Designing an antibody Fv against TusB: a worked tutorial

The target is TusB, a subunit of the sulfurtransferase complex, here from Alteromonadaceae; the complex relays sulfur for the modification of certain transfer RNAs.
Target sequence: MIVNITQSHLAPSQLAFLQLLNEDDIIIFRADGVYAYAELIKSLSKPNSLTLKEDCLARGINGAHSVTMSELIKLQQTHQQWITL

The site combines three kinds of surface. Helices supply Y37, A38, I41 and K42 on one side and E71, K74, L75 and T78 on another. Strands supply I26 and N48 to L50. Loops supply E23, D24, L44, S45, P47 and the run from N62 to V67. So a binder meets greasy patches, two lysines, several acids and a polar loop.

The binder is an antibody Fv. H: marks its heavy chain and L: its light chain, while residues without a prefix belong to the target. Numbering simply runs along each chain as shown, not by an antibody scheme.
Starting binder: VH: DVQLQESGPSLVKPSQTLSLTCSVTGDSGKYVFWSWIRKFPGNRLEYMGYVLTDDINHYNPSLKSRISITRDTSKNQYYLDLNSVTTEDTATYYCANQNLEYWGQGTLVTVSA VL: DIVLTQSPATLSVTPGNSVSLSCRASQSIGDFLHWYQQKSHESPRLLIKYANILESGIPSRFSGSGSGTDFTLSINSVETEDFGMYFCQQDYDAPLTFGGGTKLEIK

This is the structural model for those sequences.
């Protein structure tokens, strides 16, 4: 499953949802969600966490591991379930 | 619980391709990306790159023209190919998971005539 | 590339004493700094993530501090199993880079 984070601030229920994810789930920080990356990555112990490179560059955000939009499209081809928070 | 193990030749001649395999157990492909790191004599560590999916690879620019990292998900195996090696490529090679939390045991590869 | 400079290169300590190891980054990296231990003939072992978060299963005598460019790994009451190499690593920007290491040895 792929989870898109597009908001810079998540509600407590959304944070609780992220803690229920499995190790094979992928979290993509996109749009304004890239602002939440540095704080949330510290508490996310299980899912793979990536930022969208284009959105980071547009906002002056550095991230450890990022994917381009074209790479994100490739991930979509291998994952049938997507949700956005 | 993830276990990683590197395998391949311990001796490679200059100008040849160094080819290593990382075998992963205890994880049926749950991690998104897998990394290769090497440690030179003198304790210098170099991050080499990672494979994310079959078509997504990110390499250290210092190795970009020589390195290929690929995977076979059916075997849960990840591969490092380093072309045109020299004696300066003599190192212990490690594979590791996404956040470098789990490392393989390491395999020493010597490049010598 | 972001350069991580570790000091001292070698640190000799009597077991039971406390030590601090330094890692300095060539630019601000926030708290994207991680600490590893590597004993002879072993793989690196993650100790501290994000400057100050202790990895599960690591003894509480290990702690990390700092942000930006200056980071410290502290070991309270060094034990004999703590001797070996210590590396810092950043994942603020690609490529990921490691420090040159500090050797912790028995005095």
């Amino acid at each position: 499953m792929i989870v898109n984070i597009t908001q810079s601030h998540l509600a407590p229920s959304q944070l609780a949802f992220l803690q229920l994810l499995n190790e094979d789930d992928i979290i993509i920080f996109r749009a304004d969600g890239v602002y939440a990356y540095a704080e949330l990555i510290k508490s996310l112990s299980k899912p793979n966490s990536l930022t969208l490179k284009e959105d980071c560059l547009a906002r002056g955000i550095n991230g450890a591991h990022s994917v381009t939009m074209s790479e994100l499209i490739k991930l979509q081809q291998t994952h049938q379930q997507w949700i956005t928070l | 619980d993830v276990q990683l193990q590197e395998s391949g030749p311990s001796l490679v001649k200059p100008s040849q391709t160094l080819s290593l395999t990382c075998s992963v157990t205890g994880d049926s492909g749950k991690y998104v990306f897998w990394s290769w790191i090497r440690k030179f004599p003198g304790n210098r560590l170099e991050y080499m790159g990672y494979v994310l999916t079959d078509d997504i690879n990110h390499y250290n620019p210092s190795l970009k023209s020589r390195i290929s990292i690929t995977r076979d998900t059916s075997k849960n195996q990840y591969y490092l190919d380093l072309n045109s090696v020299t004696t300066e490529d003599t190192a212990t090679y490690y594979c590791a998971n996404q956040n470098l939390e789990y490392w393989g045991q390491g395999t020493l590869v010597t490049v010598s005539a | 590339d972001i350069v991580l400079t570790q000091s001292p290169a070698t640190l000799s300590v009597t077991p039971g004493n406390s030590v601090s190891l330094s890692c300095r980054a060539s630019q601000s990296i926030g708290d994207f700094l991680h600490w590893y231990q590597q004993k002879s003939h072993e793989s690196p072992r993650l100790l501290i993530k994000y400057a100050n978060i202790l990895e599960s299963g690591i003894p509480s005598r290990f702690s990390g501090s700092g942000s930006g460019t200056d980071f410290t790994l502290s070991i309270n009451s060094v034990e004999t199993e703590d001797f070996g190499m210590y590396f810092c690593q950043q994942d603020y920007d690609a490529p990921l880079t490691f420090g040159g290491g500090t050797k912790l040895e028995i005095k």

In the starting model, H:F33 covers L50, H:I56 lies against E71, K74 and L75, and H:H58 hydrogen-bonds to E71. On the light chain, L:D31 forms a salt bridge with K42, L:F32 rests on Y37 and A38, and L:Y50 sits over I41 and K42. Each verdict below condenses how a structure prediction model sees the interface; structures and outcomes alike are computed, not measured. Each trial is compared with the incumbent, the best design so far.

Trial 1. Problem: Take H:F33N/L:D91R. H:F33, in CDR-H1, covers L50. L:D91, in CDR-L3, joins A64 backbone to backbone. Tag the H:F33N/L:D91R variant with one of: better, worse, tie.
Solution: Worse, by prediction, so the incumbent stays. H:N33 now hydrogen-bonds to N48 and L:R91 to H65, but the A64 bond is gone and L:L96 no longer rests on H65. Polar asparagine is probably a poor substitute for phenylalanine beside greasy L50, though the trial can't separate the two substitutions.

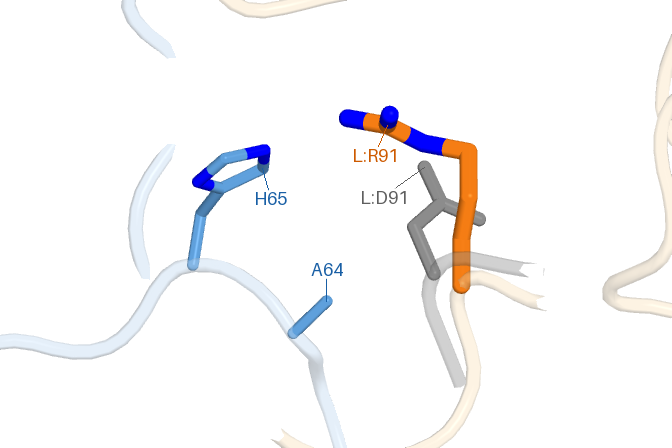
Close-up of L:D91R near target residues A64 and H65, with the old side chain gray, the new one orange and the target's residues blue. Only one of the repeated predictions is pictured each time, with dashes for its possible hydrogen bonds; the text follows the consensus of the predictions, so the two can differ.

Trial 2. Problem: Now L:D31Q/L:Y50I. L:D31, in CDR-L1, holds K42 through a salt bridge, and L:Y50, in CDR-L2, lies over I41 and K42. Is binding to the target worse or better with L:D31Q/L:Y50I?
Solution: Far worse, the model predicts, and neither substitution is kept. L:Q31 still hydrogen-bonds to K42 and L:I50 still covers I41 and K42, while L:L96 loses H65. Glutamine carries no charge, so the salt bridge to the lysine cannot survive; that may be part of the cost.

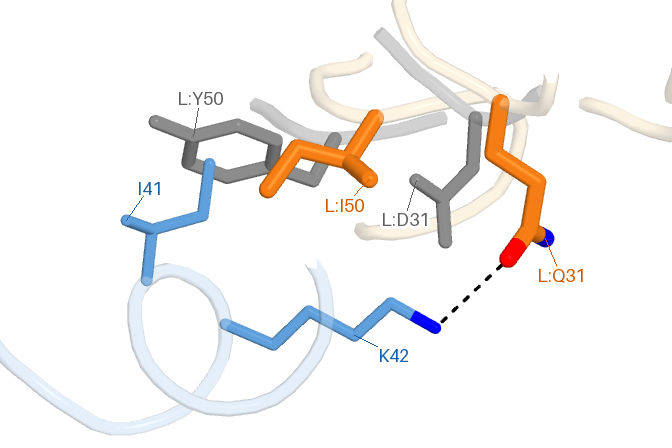
Close-up of L:Y50I and L:D31Q near target residues I41 and K42.

Trial 3. Problem: Consider H:Y31H/L:D93Y. H:Y31, in CDR-H1, only grazes E23 and N48, and L:D93, in CDR-L3, only grazes N62. Would H:Y31H/L:D93Y tighten or loosen the grip on the target?
Solution: Neither, likely; the prediction is about the same, and the incumbent stays. H:H31 grazes E23 alone, L:Y93 settles against N62, and the side chain of H:Q98 gains a hydrogen bond to the backbone of S49. These modest additions do not register as a gain, and the contacts don't say why.

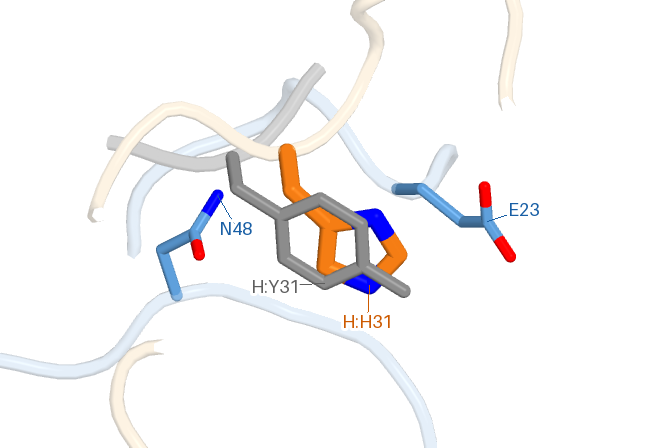
Close-up of H:Y31H near target residues E23 and N48.

Trial 4. Problem: Try H:F33L/L:Y50D. As before, H:F33 covers L50 and L:Y50 lies over I41 and K42. Tag the H:F33L/L:Y50D variant with one of: better, worse, tie.
Solution: Worse, and by a wide margin, in the model's view; the incumbent is unchanged. The model cannot place either new side chain with confidence. Aspartate might have been expected to suit K42, but it is small and charged, and probably cannot replace tyrosine's broad cover over I41.

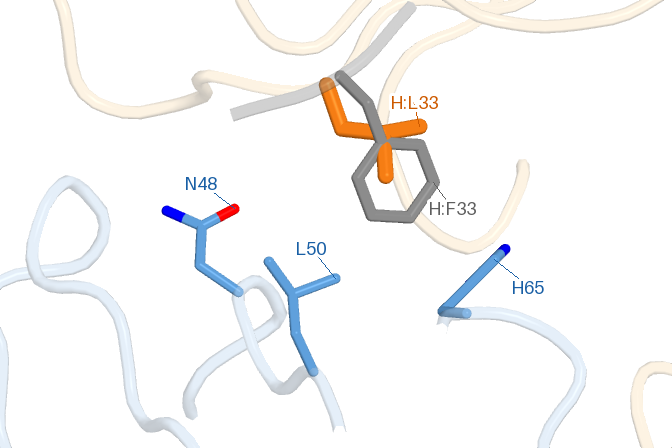
Close-up of H:F33L near target residues N48, L50 and H65.

Trial 5. Problem: Next comes H:V32A/H:D54A. H:V32, in CDR-H1, rests on I26 and N48. H:D54, in CDR-H2, has no lasting contact with the target. Is binding to the target worse or better with H:V32A/H:D54A?
Solution: Better, as predicted, and both substitutions carry forward in a new incumbent. Yet H:A32 merely brushes N48, H:A54 brushes T78, and H:D55 loses its contacts with K74, including a backbone hydrogen bond. The visible gain is a hydrogen bond from H:Q98 to the backbone of S49, which also appeared in the tied trial 3, so the contacts leave the improvement largely unexplained.

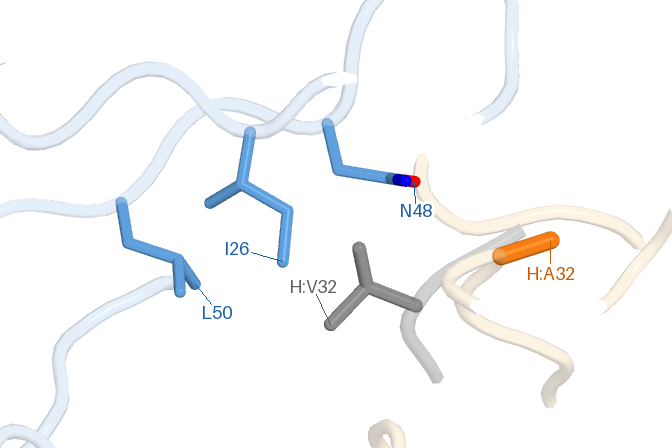
Close-up of H:V32A near target residues I26, N48 and L50.

Trial 6. Problem: The new incumbent receives H:I56L/L:Y50W. H:I56, in CDR-H2, lies against E71, K74 and L75; L:Y50 covers I41 and K42. Would H:I56L/L:Y50W tighten or loosen the grip on the target?
Solution: Loosen it, according to the prediction, so neither is kept. Both new side chains touch the same residues as the old ones, and H:K30 even gains a backbone-to-backbone hydrogen bond with D24. The contact list doesn't explain the loss; differences in side-chain shape and size may matter here.

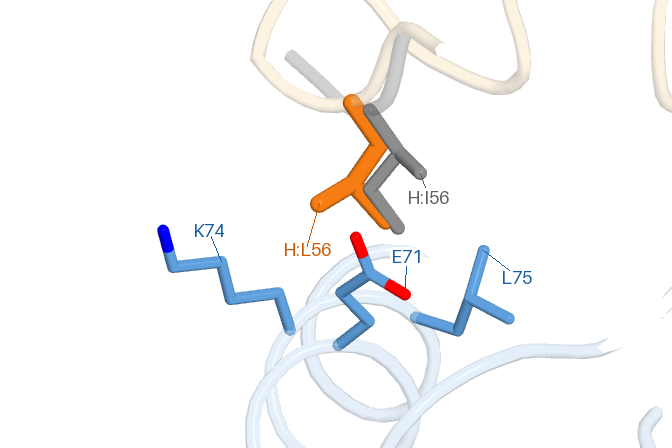
Close-up of H:I56L near target residues E71, K74 and L75.

Trial 7. Problem: Consider H:N99S/L:D31L. H:N99, in CDR-H3, has no lasting target contact, while L:D31 holds K42 by a salt bridge. Tag the H:N99S/L:D31L variant with one of: better, worse, tie.
Solution: Worse, the model predicts, and the incumbent stays. H:S99 also makes no lasting contact, L:L31 only skims K42, and H:A54 picks up L75. Leucine has no charge to offer a lysine, so the missing salt bridge is the likelier culprit, though H:N99S changed too.

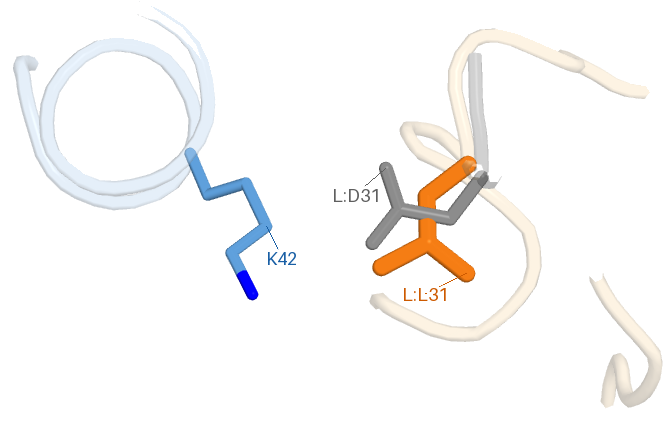
Close-up of L:D31L near target residue K42.

Trial 8. Problem: Now L:I53V/L:L96F. L:I53, in CDR-L2, rests on K42, and L:L96, in CDR-L3, rests on H65. Is binding to the target worse or better with L:I53V/L:L96F?
Solution: Worse, by prediction; neither is adopted. The shorter L:V53 loses its hold on K42, while L:F96 covers both A64 and H65. Across the interface, H:H58 lets go of E71 and H:Q98 loses the S49 backbone. The larger phenylalanine may disturb how the two chains sit, but that is only an inference.

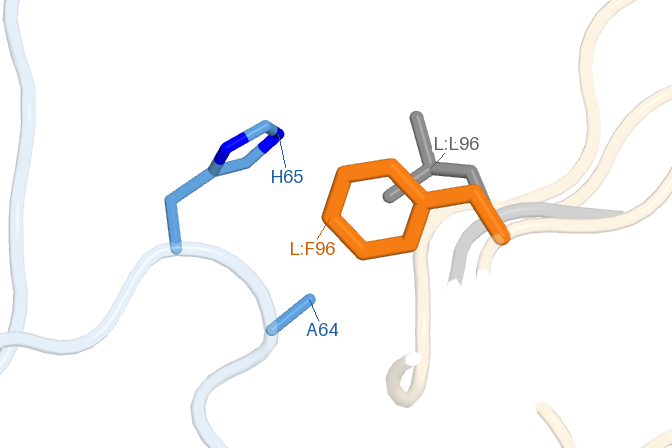
Close-up of L:L96F near target residues A64 and H65.

Trial 9. Problem: Try H:Y31N/L:D93N. In this incumbent H:Y31 rests on H79, and L:D93 skims N62 and A64. Would H:Y31N/L:D93N tighten or loosen the grip on the target?
Solution: Tighten it, the model expects, and both substitutions join the incumbent. H:N31 now sits against E23, and L:N93 hydrogen-bonds to N62. H:A32 reaches I26 and H:A54 reaches T78, though H:F33 gives up L50. A smaller residue at H:31 may let the loop settle closer, but the pair cannot be split.

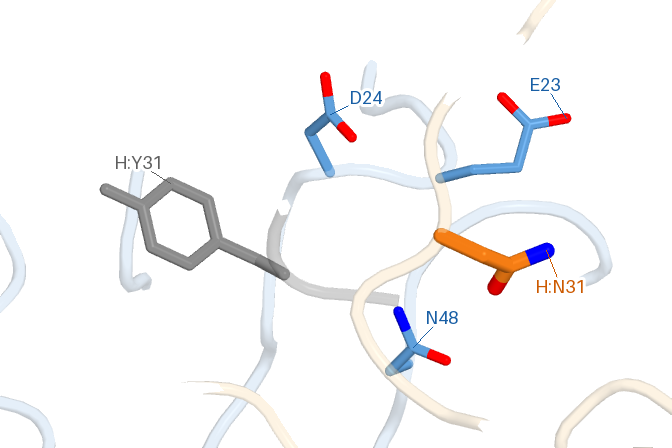
Close-up of H:Y31N near target residues E23, D24 and N48, with the old binder laid onto the new pose.

Trial 10. Problem: H:N31Y/H:A32V puts back two starting residues. H:N31 sits against E23; H:A32 rests on I26 and bonds backbone to backbone with E23. Tag the H:N31Y/H:A32V variant with one of: better, worse, tie.
Solution: Worse, as computed, so asparagine and alanine stay. H:Y31 only brushes N48, while H:V32 covers I26 and N48. H:F33 regains L50, but H:L52 loses L50 and H:Q98 loses N48. The bulkier pair probably fits this stretch less well, even with more greasy contact at H:32.

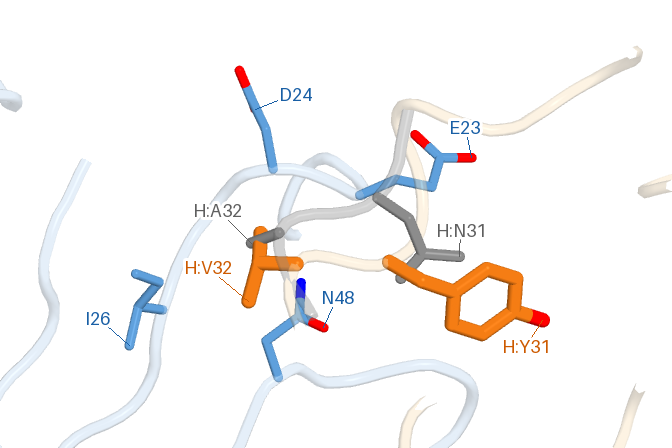
Close-up of H:A32V and H:N31Y near target residues E23, D24, I26 and N48.

Trial 11. Problem: Consider H:T53I/L:L96I. H:T53, in CDR-H2, grazes I26, L75 and H79. L:L96 rests on H65. Is binding to the target worse or better with H:T53I/L:L96I?
Solution: Better, the prediction says, and both carry forward. H:I53 now lies firmly against I26 and L75, and H:F33 regains L50. In exchange, H:A54 leaves T78 and L:I96 only skims A64 and H65. A greasy side chain between two greasy target residues is a sensible reason for the gain, though L:L96I came along with it.

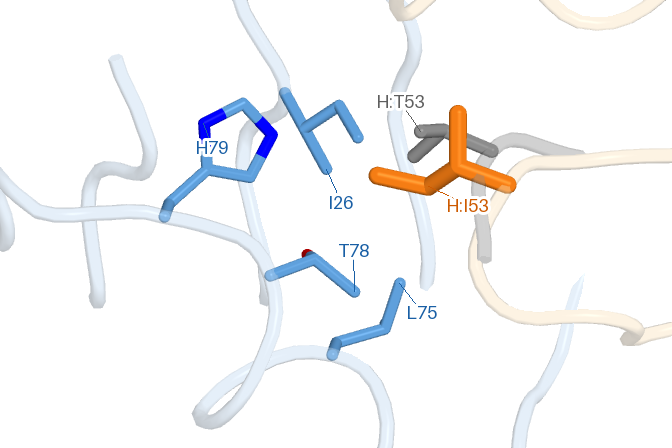
Close-up of H:T53I near target residues I26, L75, T78 and H79.

Trial 12. Problem: Next, H:A32L/H:A54S. H:A32 now skims E23 and N48, and H:A54 rests on K74. Would H:A32L/H:A54S tighten or loosen the grip on the target?
Solution: Loosen it, and severely, by prediction; the incumbent stays. H:L32 covers I26 and N48 and adds a backbone hydrogen bond to N48, and H:K30 gains E23. But H:S54 holds nothing lasting, H:I53 leaves I26, and H:Q98 loses N48 and H65. Leucine's bulk may displace its neighbors.

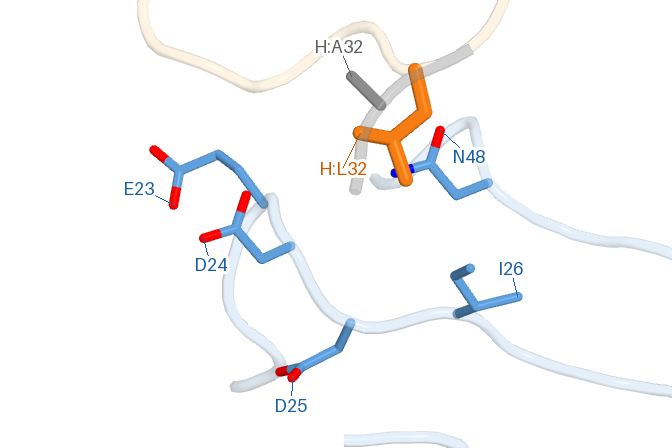
Close-up of H:A32L near target residues E23, D24, D25, I26 and N48.

Trial 13. Problem: Take H:E101I/L:F32L. H:E101, in CDR-H3, just grazes S45, while L:F32, in CDR-L1, rests on Y37 and A38. Tag the H:E101I/L:F32L variant with one of: better, worse, tie.
Solution: Worse, in the model's estimate, and neither is kept. H:I101 has no lasting contact, and L:L32 merely brushes I41, leaving Y37 and A38 uncovered. Leucine lacks the broad aromatic ring that phenylalanine offers a tyrosine, which probably contributes.

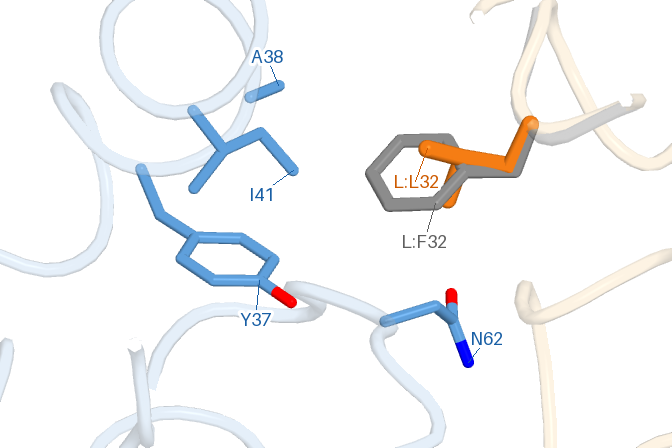
Close-up of L:F32L near target residues Y37, A38, I41 and N62.

Trial 14. Problem: Now L:D91S/L:N93A. L:D91 bonds backbone to backbone with A64, and L:N93 hydrogen-bonds to N62. Is binding to the target worse or better with L:D91S/L:N93A?
Solution: Neither; it is predicted to be about the same, and the incumbent stays. L:S91 keeps the backbone bond to A64, L:A93 only grazes A64, and L:I96 now rests on A64. The bond at L:91 doesn't depend on aspartate's side chain, which may be why serine is tolerated.

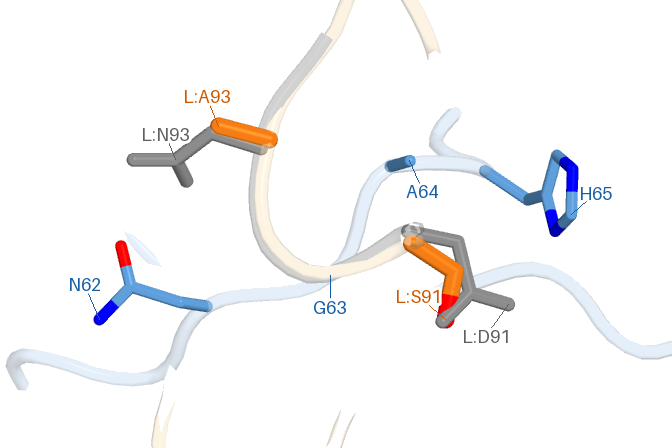
Close-up of L:D91S and L:N93A near target residues N62, G63, A64 and H65.

Trial 15. Problem: Consider H:I56V/H:N99D. H:I56 lies against E71, K74 and L75, and H:N99 grazes L44 and S45. Would H:I56V/H:N99D tighten or loosen the grip on the target?
Solution: Loosen it, the model predicts, so the incumbent holds. H:V56 touches the same three residues, and H:D99 loses its light contacts. Valine is one carbon shorter than isoleucine and may fill the space less fully, but H:N99D could share the blame.

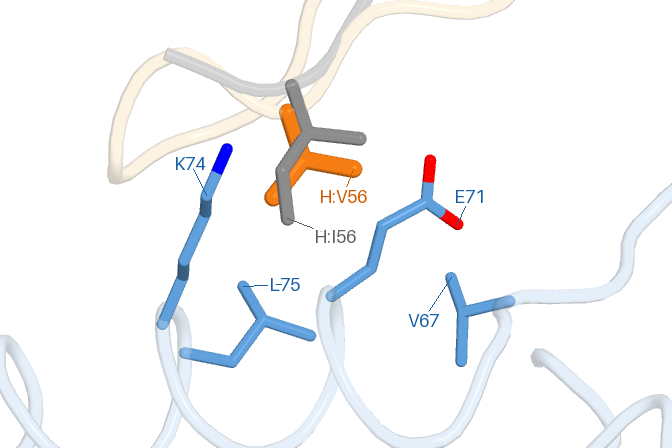
Close-up of H:I56V near target residues V67, E71, K74 and L75.

Trial 16. Problem: Try H:I56K/L:Y92S. H:I56 lies where it did before. L:Y92, in CDR-L3, rests on N62, hydrogen-bonds to it, and bonds backbone to backbone with G63. Tag the H:I56K/L:Y92S variant with one of: better, worse, tie.
Solution: Worse, by prediction; both are dropped. H:K56 finds no lasting contact, and L:S92 keeps backbone bonds, to G63 and A64, but loses N62. H:L52 gains V67 and E71, while H:I53 leaves I26 and L:N93 loses N62. Lysine's positive charge beside K74 is a likely handicap, despite E71 nearby.

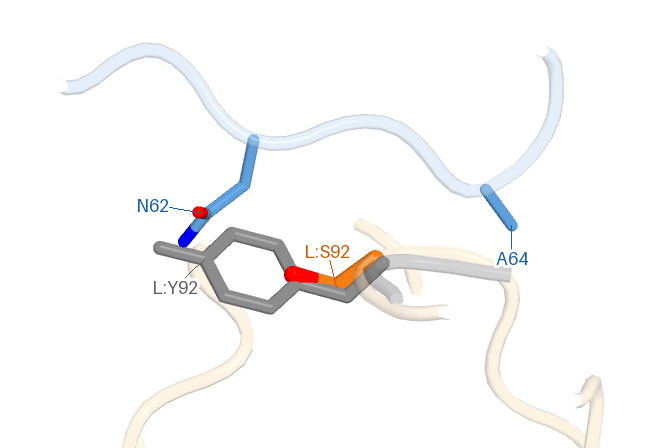
Close-up of L:Y92S near target residues N62 and A64.

Trial 17. Problem: Take H:K30F/L:I96L. H:K30, in CDR-H1, grazes D24, and L:I96 skims A64 and H65. Is binding to the target worse or better with H:K30F/L:I96L?
Solution: Worse, the model judges, and the incumbent stays. H:F30 has no lasting contact; L:L96 rests on H65, and H:I53 gains T78. Phenylalanine gives up a positive charge near the acidic E23 and D24, which may explain some of the loss.

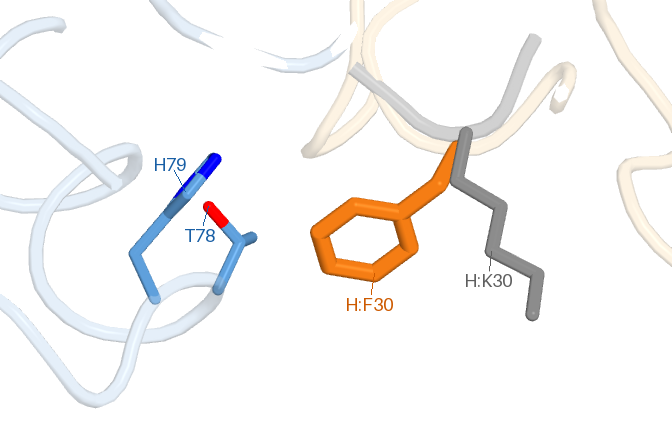
Close-up of H:K30F near target residues T78 and H79.

The best design overall is therefore the incumbent from trial 11. It carries H:Y31N, H:V32A, H:T53I, H:D54A, L:D93N and L:L96I, and is predicted to be far better than the start.
Final binder: VH: DVQLQESGPSLVKPSQTLSLTCSVTGDSGKNAFWSWIRKFPGNRLEYMGYVLIADINHYNPSLKSRISITRDTSKNQYYLDLNSVTTEDTATYYCANQNLEYWGQGTLVTVSA VL: DIVLTQSPATLSVTPGNSVSLSCRASQSIGDFLHWYQQKSHESPRLLIKYANILESGIPSRFSGSGSGTDFTLSINSVETEDFGMYFCQQDYNAPITFGGGTKLEIK

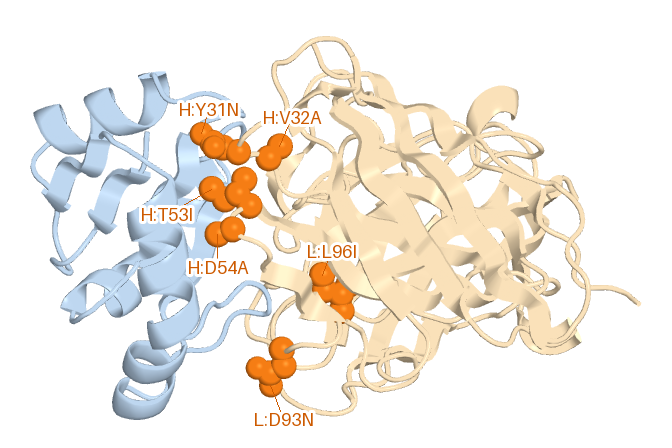
The whole final complex, with the target pale blue, the binder pale orange, and the side chains that differ from the start as orange spheres.

What does this target want from a binder? Every trial changed two positions, so these lessons are what the predictions favor, not proof about single residues.

On the heavy chain, the predictions favor greasy side chains facing I26, L50 and L75. Isoleucine at H:56 looks hard to replace: leucine, valine and lysine all appear in losing pairs. Isoleucine at H:53 came in with a gain, and phenylalanine at H:33 outlasted asparagine and leucine. At H:32, small alanine is favored over valine and leucine, even though both of those touch more of the target. Keep lysine at H:30, near E23 and D24. H:H58, bonded to E71, and H:Q98, bonded to the S49 backbone, were never varied, but both belong to the final predicted interface.

On the light chain, K42 calls for a negative charge, and aspartate at L:31 supplies it; glutamine and leucine both came with losses. Around it, the predictions favor tyrosine at L:50, phenylalanine at L:32 and isoleucine at L:53. Tyrosine at L:92 serves N62. L:91 works through its backbone, so serine passes there, while arginine came with a loss. L:93 is forgiving: tyrosine and alanine both appeared in ties. At L:96, isoleucine is the present choice, with phenylalanine and leucine both in losing pairs.

Avoid uncharged residues opposite K42, a lysine beside K74, and extra bulk at H:32. Above all, don't just count contacts: several substitutions here kept or added them and were still predicted to bind less well.